# Tuning a minibinder against an anti-anti-sigma factor

Our target was an anti-anti-sigma factor from Bacillales.

Target sequence: MSTEHKGDIWVIRIQGELTRNEEQPFFQVYPWLNQTEDTKYILFDMTGLQYINSAGISLLIRFVREAQQRQHSSFAFGVSPHYQKIFRIVGLTAYMELFPDEYSAMETLNARSSFEQ

Starting binder sequence: PLTADSIRILIRLLKGVNDPDDRRAIAEMIKVVIRNNPGPGGDPEVRRLLRELIEIIRAAQAQ

Predicted structure:
Amino acid sequence: MSTEHKGDIWVIRIQGELTRNEEQPFFQVYPWLNQTEDTKYILFDMTGLQYINSAGISLLIRFVREAQQRQHSSFAFGVSPHYQKIFRIVGLTAYMELFPDEYSAMETLNARSSFEQ
Amino acid sequence: PLTADSIRILIRLLKGVNDPDDRRAIAEMIKVVIRNNPGPGGDPEVRRLLRELIEIIRAAQAQ
Repeated sequence: MSTEHKGDIWVIRIQGELTRNEEQPFFQVYPWLNQTEDTKYILFDMTGLQYINSAGISLLIRFVREAQQRQHSSFAFGVSPHYQKIFRIVGLTAYMELFPDEYSAMETLNARSSFEQ
Repeated sequence: PLTADSIRILIRLLKGVNDPDDRRAIAEMIKVVIRNNPGPGGDPEVRRLLRELIEIIRAAQAQ
């Protein structure tokens, strides 16, 4: 898991698995996001996500709900069709809008950021 | 809309959650999904699965 700040977009890149074993790295990213006052959008890169279980879904739910309470909108790209279905039926997509790829996500979010300034 | 396959996936998901706080968080999100979708229609299998899912959600919220 790695992070990158691009303007008011905070990119979180997930590689491999998101399970209970990833809970500590996930919490370390979370406190750091609270220290970044310019962040408007949180963008998950899930291109490298190979596996997620119920613990991983719970971590995402807690993260995107907390982000929403702090007025940080959450988004994701690179989600496989299988996980897109799971995220939709569990209701996660109401809190985390999906884009097909990084280019479309960045183009859309940069446009939204410019309009709102 | 909810299909039998989608409900089976949700049931399996919730039954696999060991942590009570995680189960409650996931159950609450699924509850909103059920509220926002039309009833099961006439399909008896969908009705049976939905009743099971609702019972699992209630159990998760009571723990």

Every structure and binding effect here was computed, and none was measured.

## 1. Asp5→Glu + Asp21→Glu + Glu28→Asp

We began with three acidic binder residues. Asp5, in helix 1, and Asp21, in helix 2, had no steady target contact, while Glu28 formed a salt bridge with the target's Arg65.

Together, the substitutions were predicted to boost binding, and this became the baseline. Glu5 now paired with the target's Lys85 and Glu21 with its Arg62, though Asp28 only grazed Arg65. Glutamate's extra reach probably helped, but no substitution was tested alone.

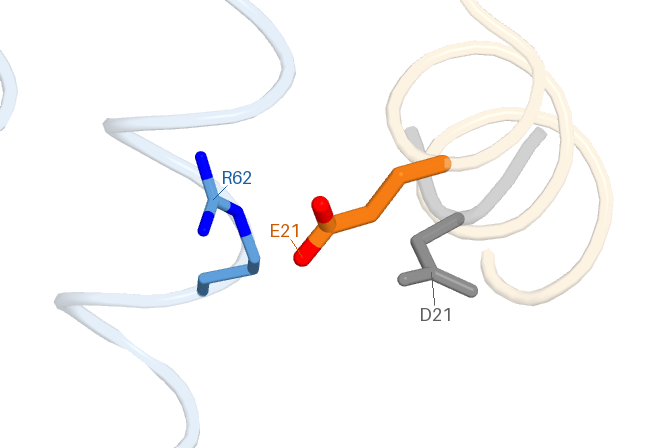
Asp21→Glu beside the target's Arg62, with the old side chain gray, the new one orange and target residues blue. These views use one predicted model apiece and draw its polar contacts as dashes; some don't hold up in repeat predictions, and the text doesn't count them.

## 2. Ile9→Asp + Leu10→Lys + Glu21→Ile

In helix 1, Ile9 brushed the target's Lys85 and Ile89, and Leu10 packed against its Ile89 and Val90. Glu21 held the bridge to Arg62.

Predicted binding was essentially unchanged, so the baseline stayed. Lys10 only skimmed Ile89, and the binder's Glu5 and Glu21 bridges disappeared. New packing may have compensated: Asp9 and Leu13 against the target's Ile89, Asp22 against its Ser54, and Ala25 against its Ser58.

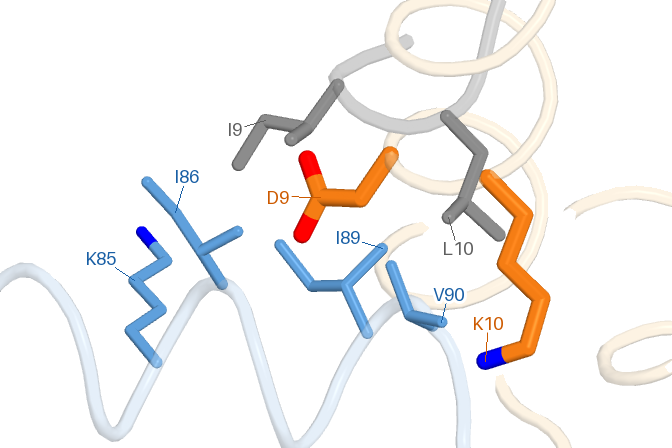
Ile9→Asp + Leu10→Lys near the target's Lys85, Ile86, Ile89 and Val90.

## 3. Glu5→Val + Asp22→Pro + Ala25→Phe

The binder's Glu5 paired with the target's Lys85. In helix 2, Asp22 bridged to the target's Arg20 and hydrogen-bonded to its Ser58, while Ala25 lay lightly against Ser58, Ile61 and Arg62.

This combination was predicted to diminish binding sharply, and no reliable complex emerged. Phenylalanine may have been too bulky for alanine's space, though this step could not separate the three effects.

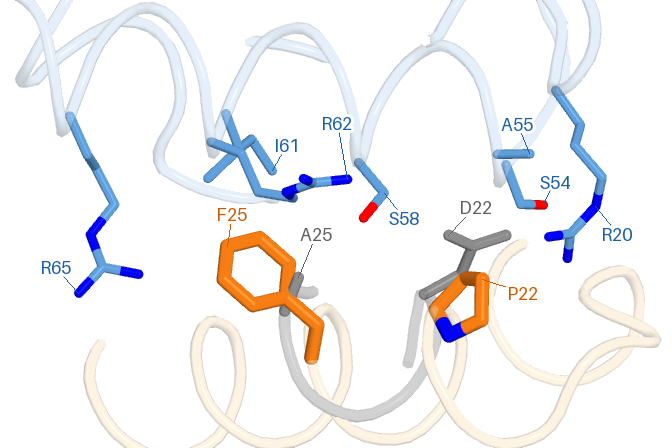
Asp22→Pro + Ala25→Phe near the target's Arg20, Ser58, Ile61 and Arg62.

## 4. Met29→Asn

Next came Met29, in the binder's helix 2, which lay against the target's Ile61, Arg65, Val90, Gly91, Leu92 and Tyr95.

That single substitution was predicted to diminish binding greatly, leaving the binder's placement uncertain. Methionine is long, flexible and nonpolar, and a short, polar asparagine probably could not fill this largely hydrophobic patch.

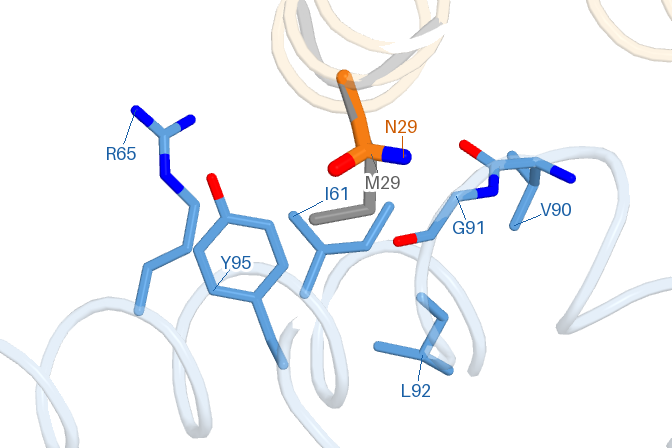
Met29→Asn, laid onto the baseline pose, among the target's Ile61, Val90, Leu92 and Tyr95.

## 5. Leu10→Met + Glu21→Ile + Asp22→Arg

The binder's Leu10 covered the target's Ile89 and Val90. Glu21 paired with the target's Arg62, and Asp22 engaged its Arg20 and Ser58.

Predicted binding fell steeply, with no dependable pose. Ile21 had been tolerated in step 2, albeit in different company. Arg22 was a plausible suspect, since it brought positive charge toward the target's arginines, but it was not isolated.

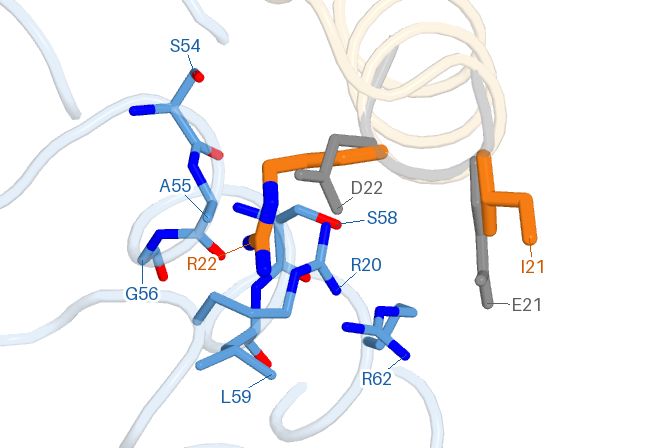
Asp22→Arg + Glu21→Ile, laid onto the baseline pose, near the target's Arg20, Ser58 and Arg62.

## 6. Asp22→Pro

Now the binder's Asp22, partner of the target's Arg20 and Ser58, changed alone.

The prediction hardly moved, and the baseline was kept. Pro22 barely reached Ser58 and the binder's Ile26 left the target's Ile57, but the binder's Leu13 gained a backbone hydrogen bond to the target's Ser54. Proline often fits near the start of a helix, which may explain the tolerance. That pointed the loss in step 3 toward Val5, Phe25 or the combination.

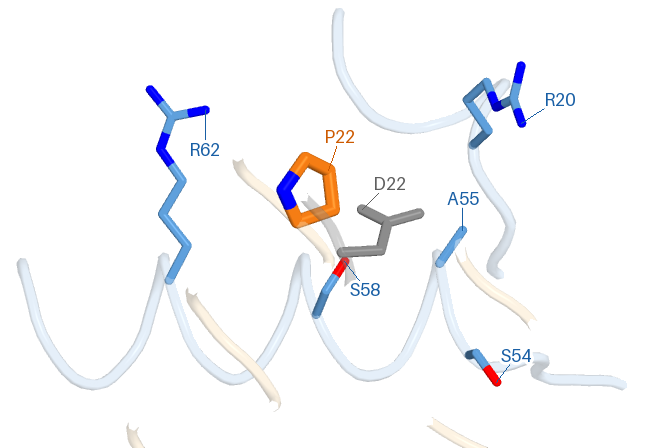
Asp22→Pro near the target's Arg20, Ser54, Ser58 and Arg62.

## 7. Leu13→Phe

Leu13, in the binder's helix 1, made only glancing contact with the target's Ile57 and Val90.

Phenylalanine was predicted to diminish binding. The ring did pack against Ser54, Ile57 and Val90, but the binder's Glu21 lost the target's Arg62, and its Ile26 lost Ile61. The added bulk seemed to improve local contact by unsettling helix 2.

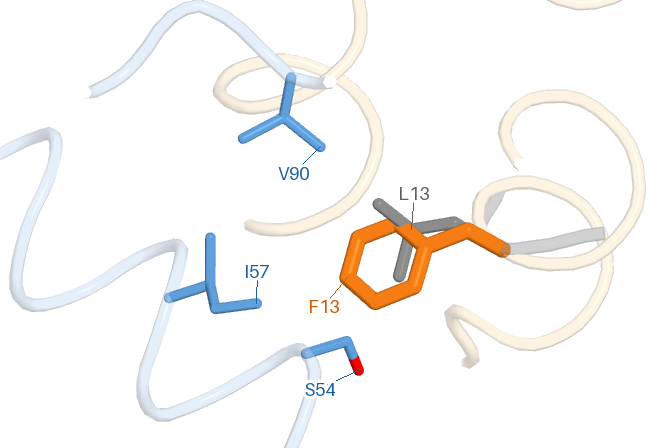
Leu13→Phe against the target's Ser54, Ile57 and Val90.

## 8. Leu10→Val + Ile26→Thr + Met29→Gln

All three original binder residues were hydrophobic. Leu10 met the target's Ile89 and Val90, Ile26 its Ser54, Ile57 and Ile61, and Met29 the patch around its Leu92.

A large drop in binding was predicted, and the complex could not be modelled with confidence. Shrinking one side chain and making two polar probably eroded the nonpolar core, echoing step 4.

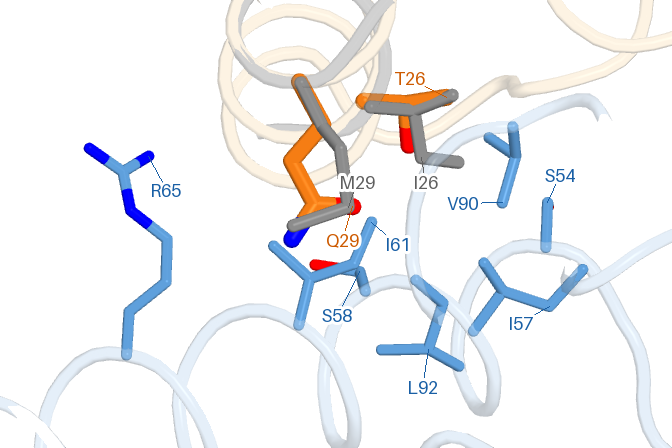
Met29→Gln + Ile26→Thr, laid onto the baseline pose, near the target's Ile57, Ile61, Val90 and Leu92.

## 9. Ile9→Glu

We returned to the binder's Ile9, which just touched the target's Lys85 and Ile89.

Glutamate left predicted binding about level and was not carried forward. It bridged to Lys85 and packed against Ile89, but the binder's Glu21 and Ile26 lost the target's Arg62 and Ile61, respectively. Gains and losses apparently cancelled.

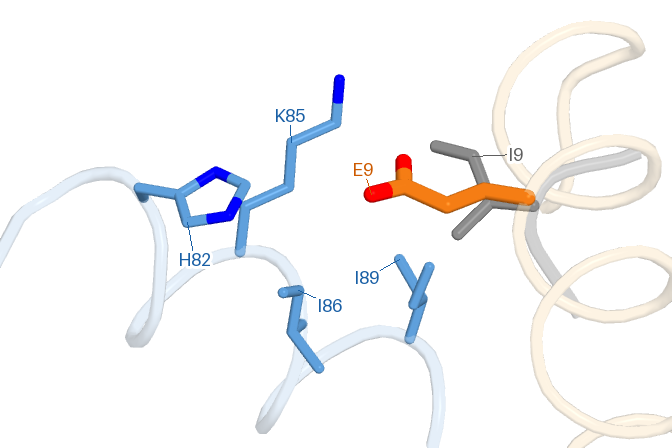
Ile9→Glu beside the target's Lys85 and Ile89.

## 10. Glu5→Ile + Ile9→Leu + Val17→Met

The binder's Glu5 and Ile9 faced the target's Lys85, with Ile9 also near Ile89. Val17, in the loop after helix 1, rested on the target's Ser54.

These substitutions were predicted to diminish binding severely, and no trustworthy pose remained. Losing the Lys85 bridge seemed an insufficient reason, since step 2 had tolerated that. Met17 may have crowded the loop, but the cause stayed unresolved.

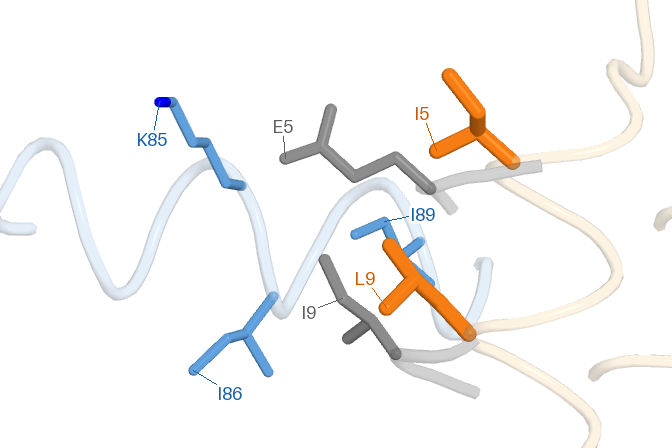
Ile9→Leu + Glu5→Ile near the target's Lys85, Ile86 and Ile89.

## 11. Ile26→Leu

In the binder's helix 2, Ile26 packed against the target's Ser54, Ile57 and Ile61.

Its isomer leucine was predicted to boost binding, giving us a new baseline. Of those partners, Leu26 kept only Ile61. The binder's Leu13 gained a backbone hydrogen bond to Ser54, and its Glu21 packed against the target's Arg62, though close to the like-charged Glu23. The binder's Asp22 lost a hydrogen bond to Ser58. Leucine's shape may have let the helices settle better, but these mixed contacts did not fully explain the gain.

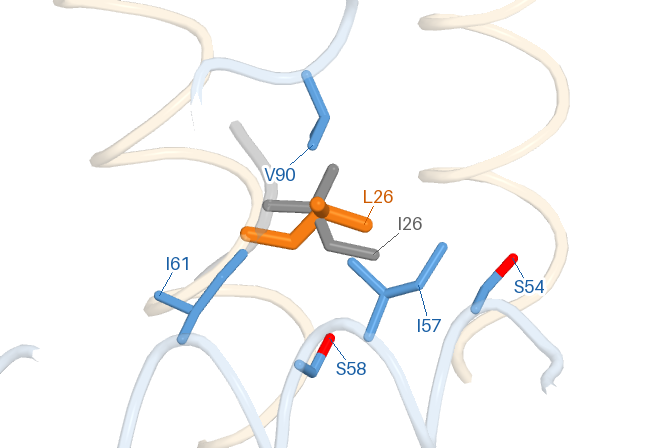
Ile26→Leu near the target's Ser54, Ile57, Ser58, Ile61 and Val90.

## 12. Ser6→Val

Ser6, early in the binder's helix 1, only brushed the target's Ile89.

Valine was predicted to diminish binding substantially. It touched Ile89 just as lightly, while the binder's Leu26 replaced its Ile30 against the target's Val90. Such modest shifts did not account for so large a loss.

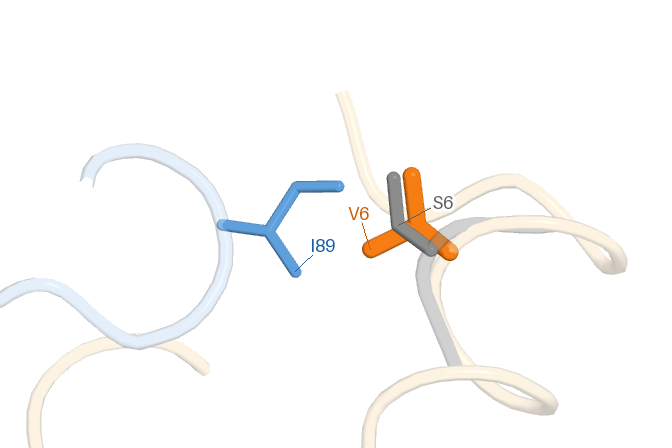
Ser6→Val beside the target's Ile89.

## 13. Val17→Glu

This step changed only the binder's Val17, the loop residue resting on the target's Ser54.

Predicted binding dropped heavily, with no well-defined complex. Together with step 10, this suggested a snug site that suits a compact, uncharged side chain.

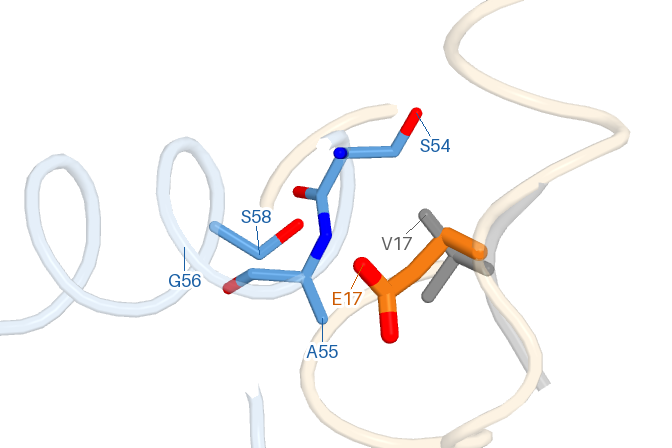
Val17→Glu, laid onto the baseline pose, near the target's Ser54, Ala55, Gly56 and Ser58.

## 14. Asp28→Glu + Met29→Ala + Ala59→Glu

In this baseline, the binder's Asp28 bridged to the target's Arg65, and Met29 spanned its Ile61, Val90, Gly91, Leu92 and Tyr95. Ala59, in helix 3, had no steady target contact.

The trio was predicted to diminish binding markedly. Ala29 reached only Ile61, Glu28 grazed Arg65, Glu59 stayed out of contact, and the binder's Ile30 lost Val90. The vacated hydrophobic patch was the likeliest cause.

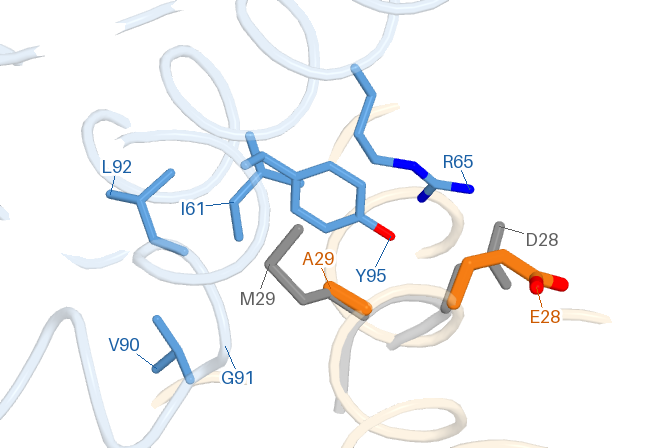
Met29→Ala + Asp28→Glu near the target's Ile61, Arg65, Val90, Leu92 and Tyr95.

## 15. Leu10→Met + Asp28→Glu + Met29→Ala

The binder's Asp28 and Met29, partners of the target's Arg65 and its hydrophobic patch, changed again. They were joined by Leu10, which lay on the target's Ile89 and Val90.

Again, predicted binding was far weaker. Met10 kept only Ile89 and Ala29 only Ile61, while the binder's Leu26 gained Val90. This time Glu28 held the Arg65 bridge, which apparently could not make up for the missing packing.

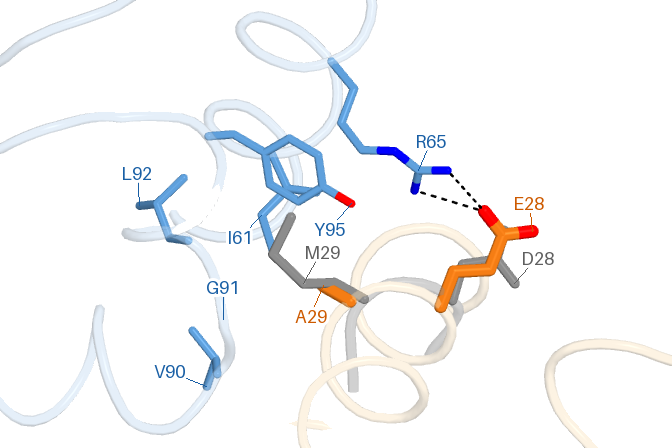
Met29→Ala + Asp28→Glu beside the target's Arg65 and the patch formed by Ile61, Val90, Leu92 and Tyr95.

## 16. Gly16→Asp

Gly16, at the end of the binder's helix 1, lightly touched the target's Ser54.

Aspartate made no appreciable difference to predicted binding, so the baseline stood. Its contact with Ser54 was equally faint, suggesting a peripheral position with room for a charge.

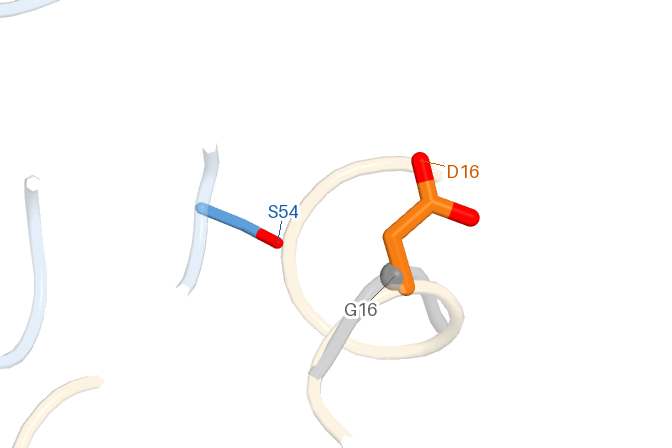
Gly16→Asp beside the target's Ser54.

## What the predictions favored

The best design came from step 11 and carried Asp5→Glu + Asp21→Glu + Ile26→Leu + Glu28→Asp. Its interface was confidently modelled, and it was predicted to bind far better than the starting design.

Final binder sequence: PLTAESIRILIRLLKGVNDPEDRRALADMIKVVIRNNPGPGGDPEVRRLLRELIEIIRAAQAQ

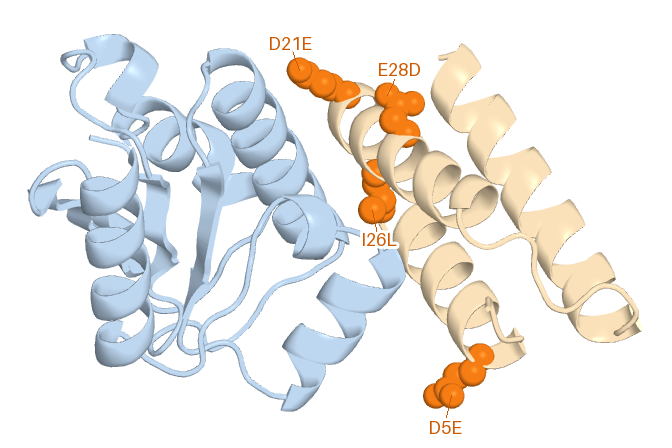
The final complex, with the target pale blue, the binder pale orange and side chains that differ from the start as orange spheres.

So what did this target want? Above all, the predictions favored a long, nonpolar side chain at binder position 29, where methionine covered the target's Ile61, Val90, Gly91, Leu92 and Tyr95. Every variant that replaced it fared far worse. Around it, they favored the binder's Leu26 on Ile61, Leu10 and Ile30 on Val90, and Leu13 and a compact Val17 on Ser54.

At the rim, the favored design set acidic residues against the target's basic ones: Glu5 with Lys85, Asp19 and Asp22 with Arg20, Glu21 and Asp22 with Arg62, and Asp28 with Arg65. Several of these bridges could be traded away, and binder positions 9, 16 and 22 each tolerated a substitution.

The predictions argued against short or polar residues at binder position 29, phenylalanine at 13, glutamate at 17 and valine at 6. Less certainly, because they never appeared alone, bulk at 25 and positive charge at 22 also looked worth avoiding.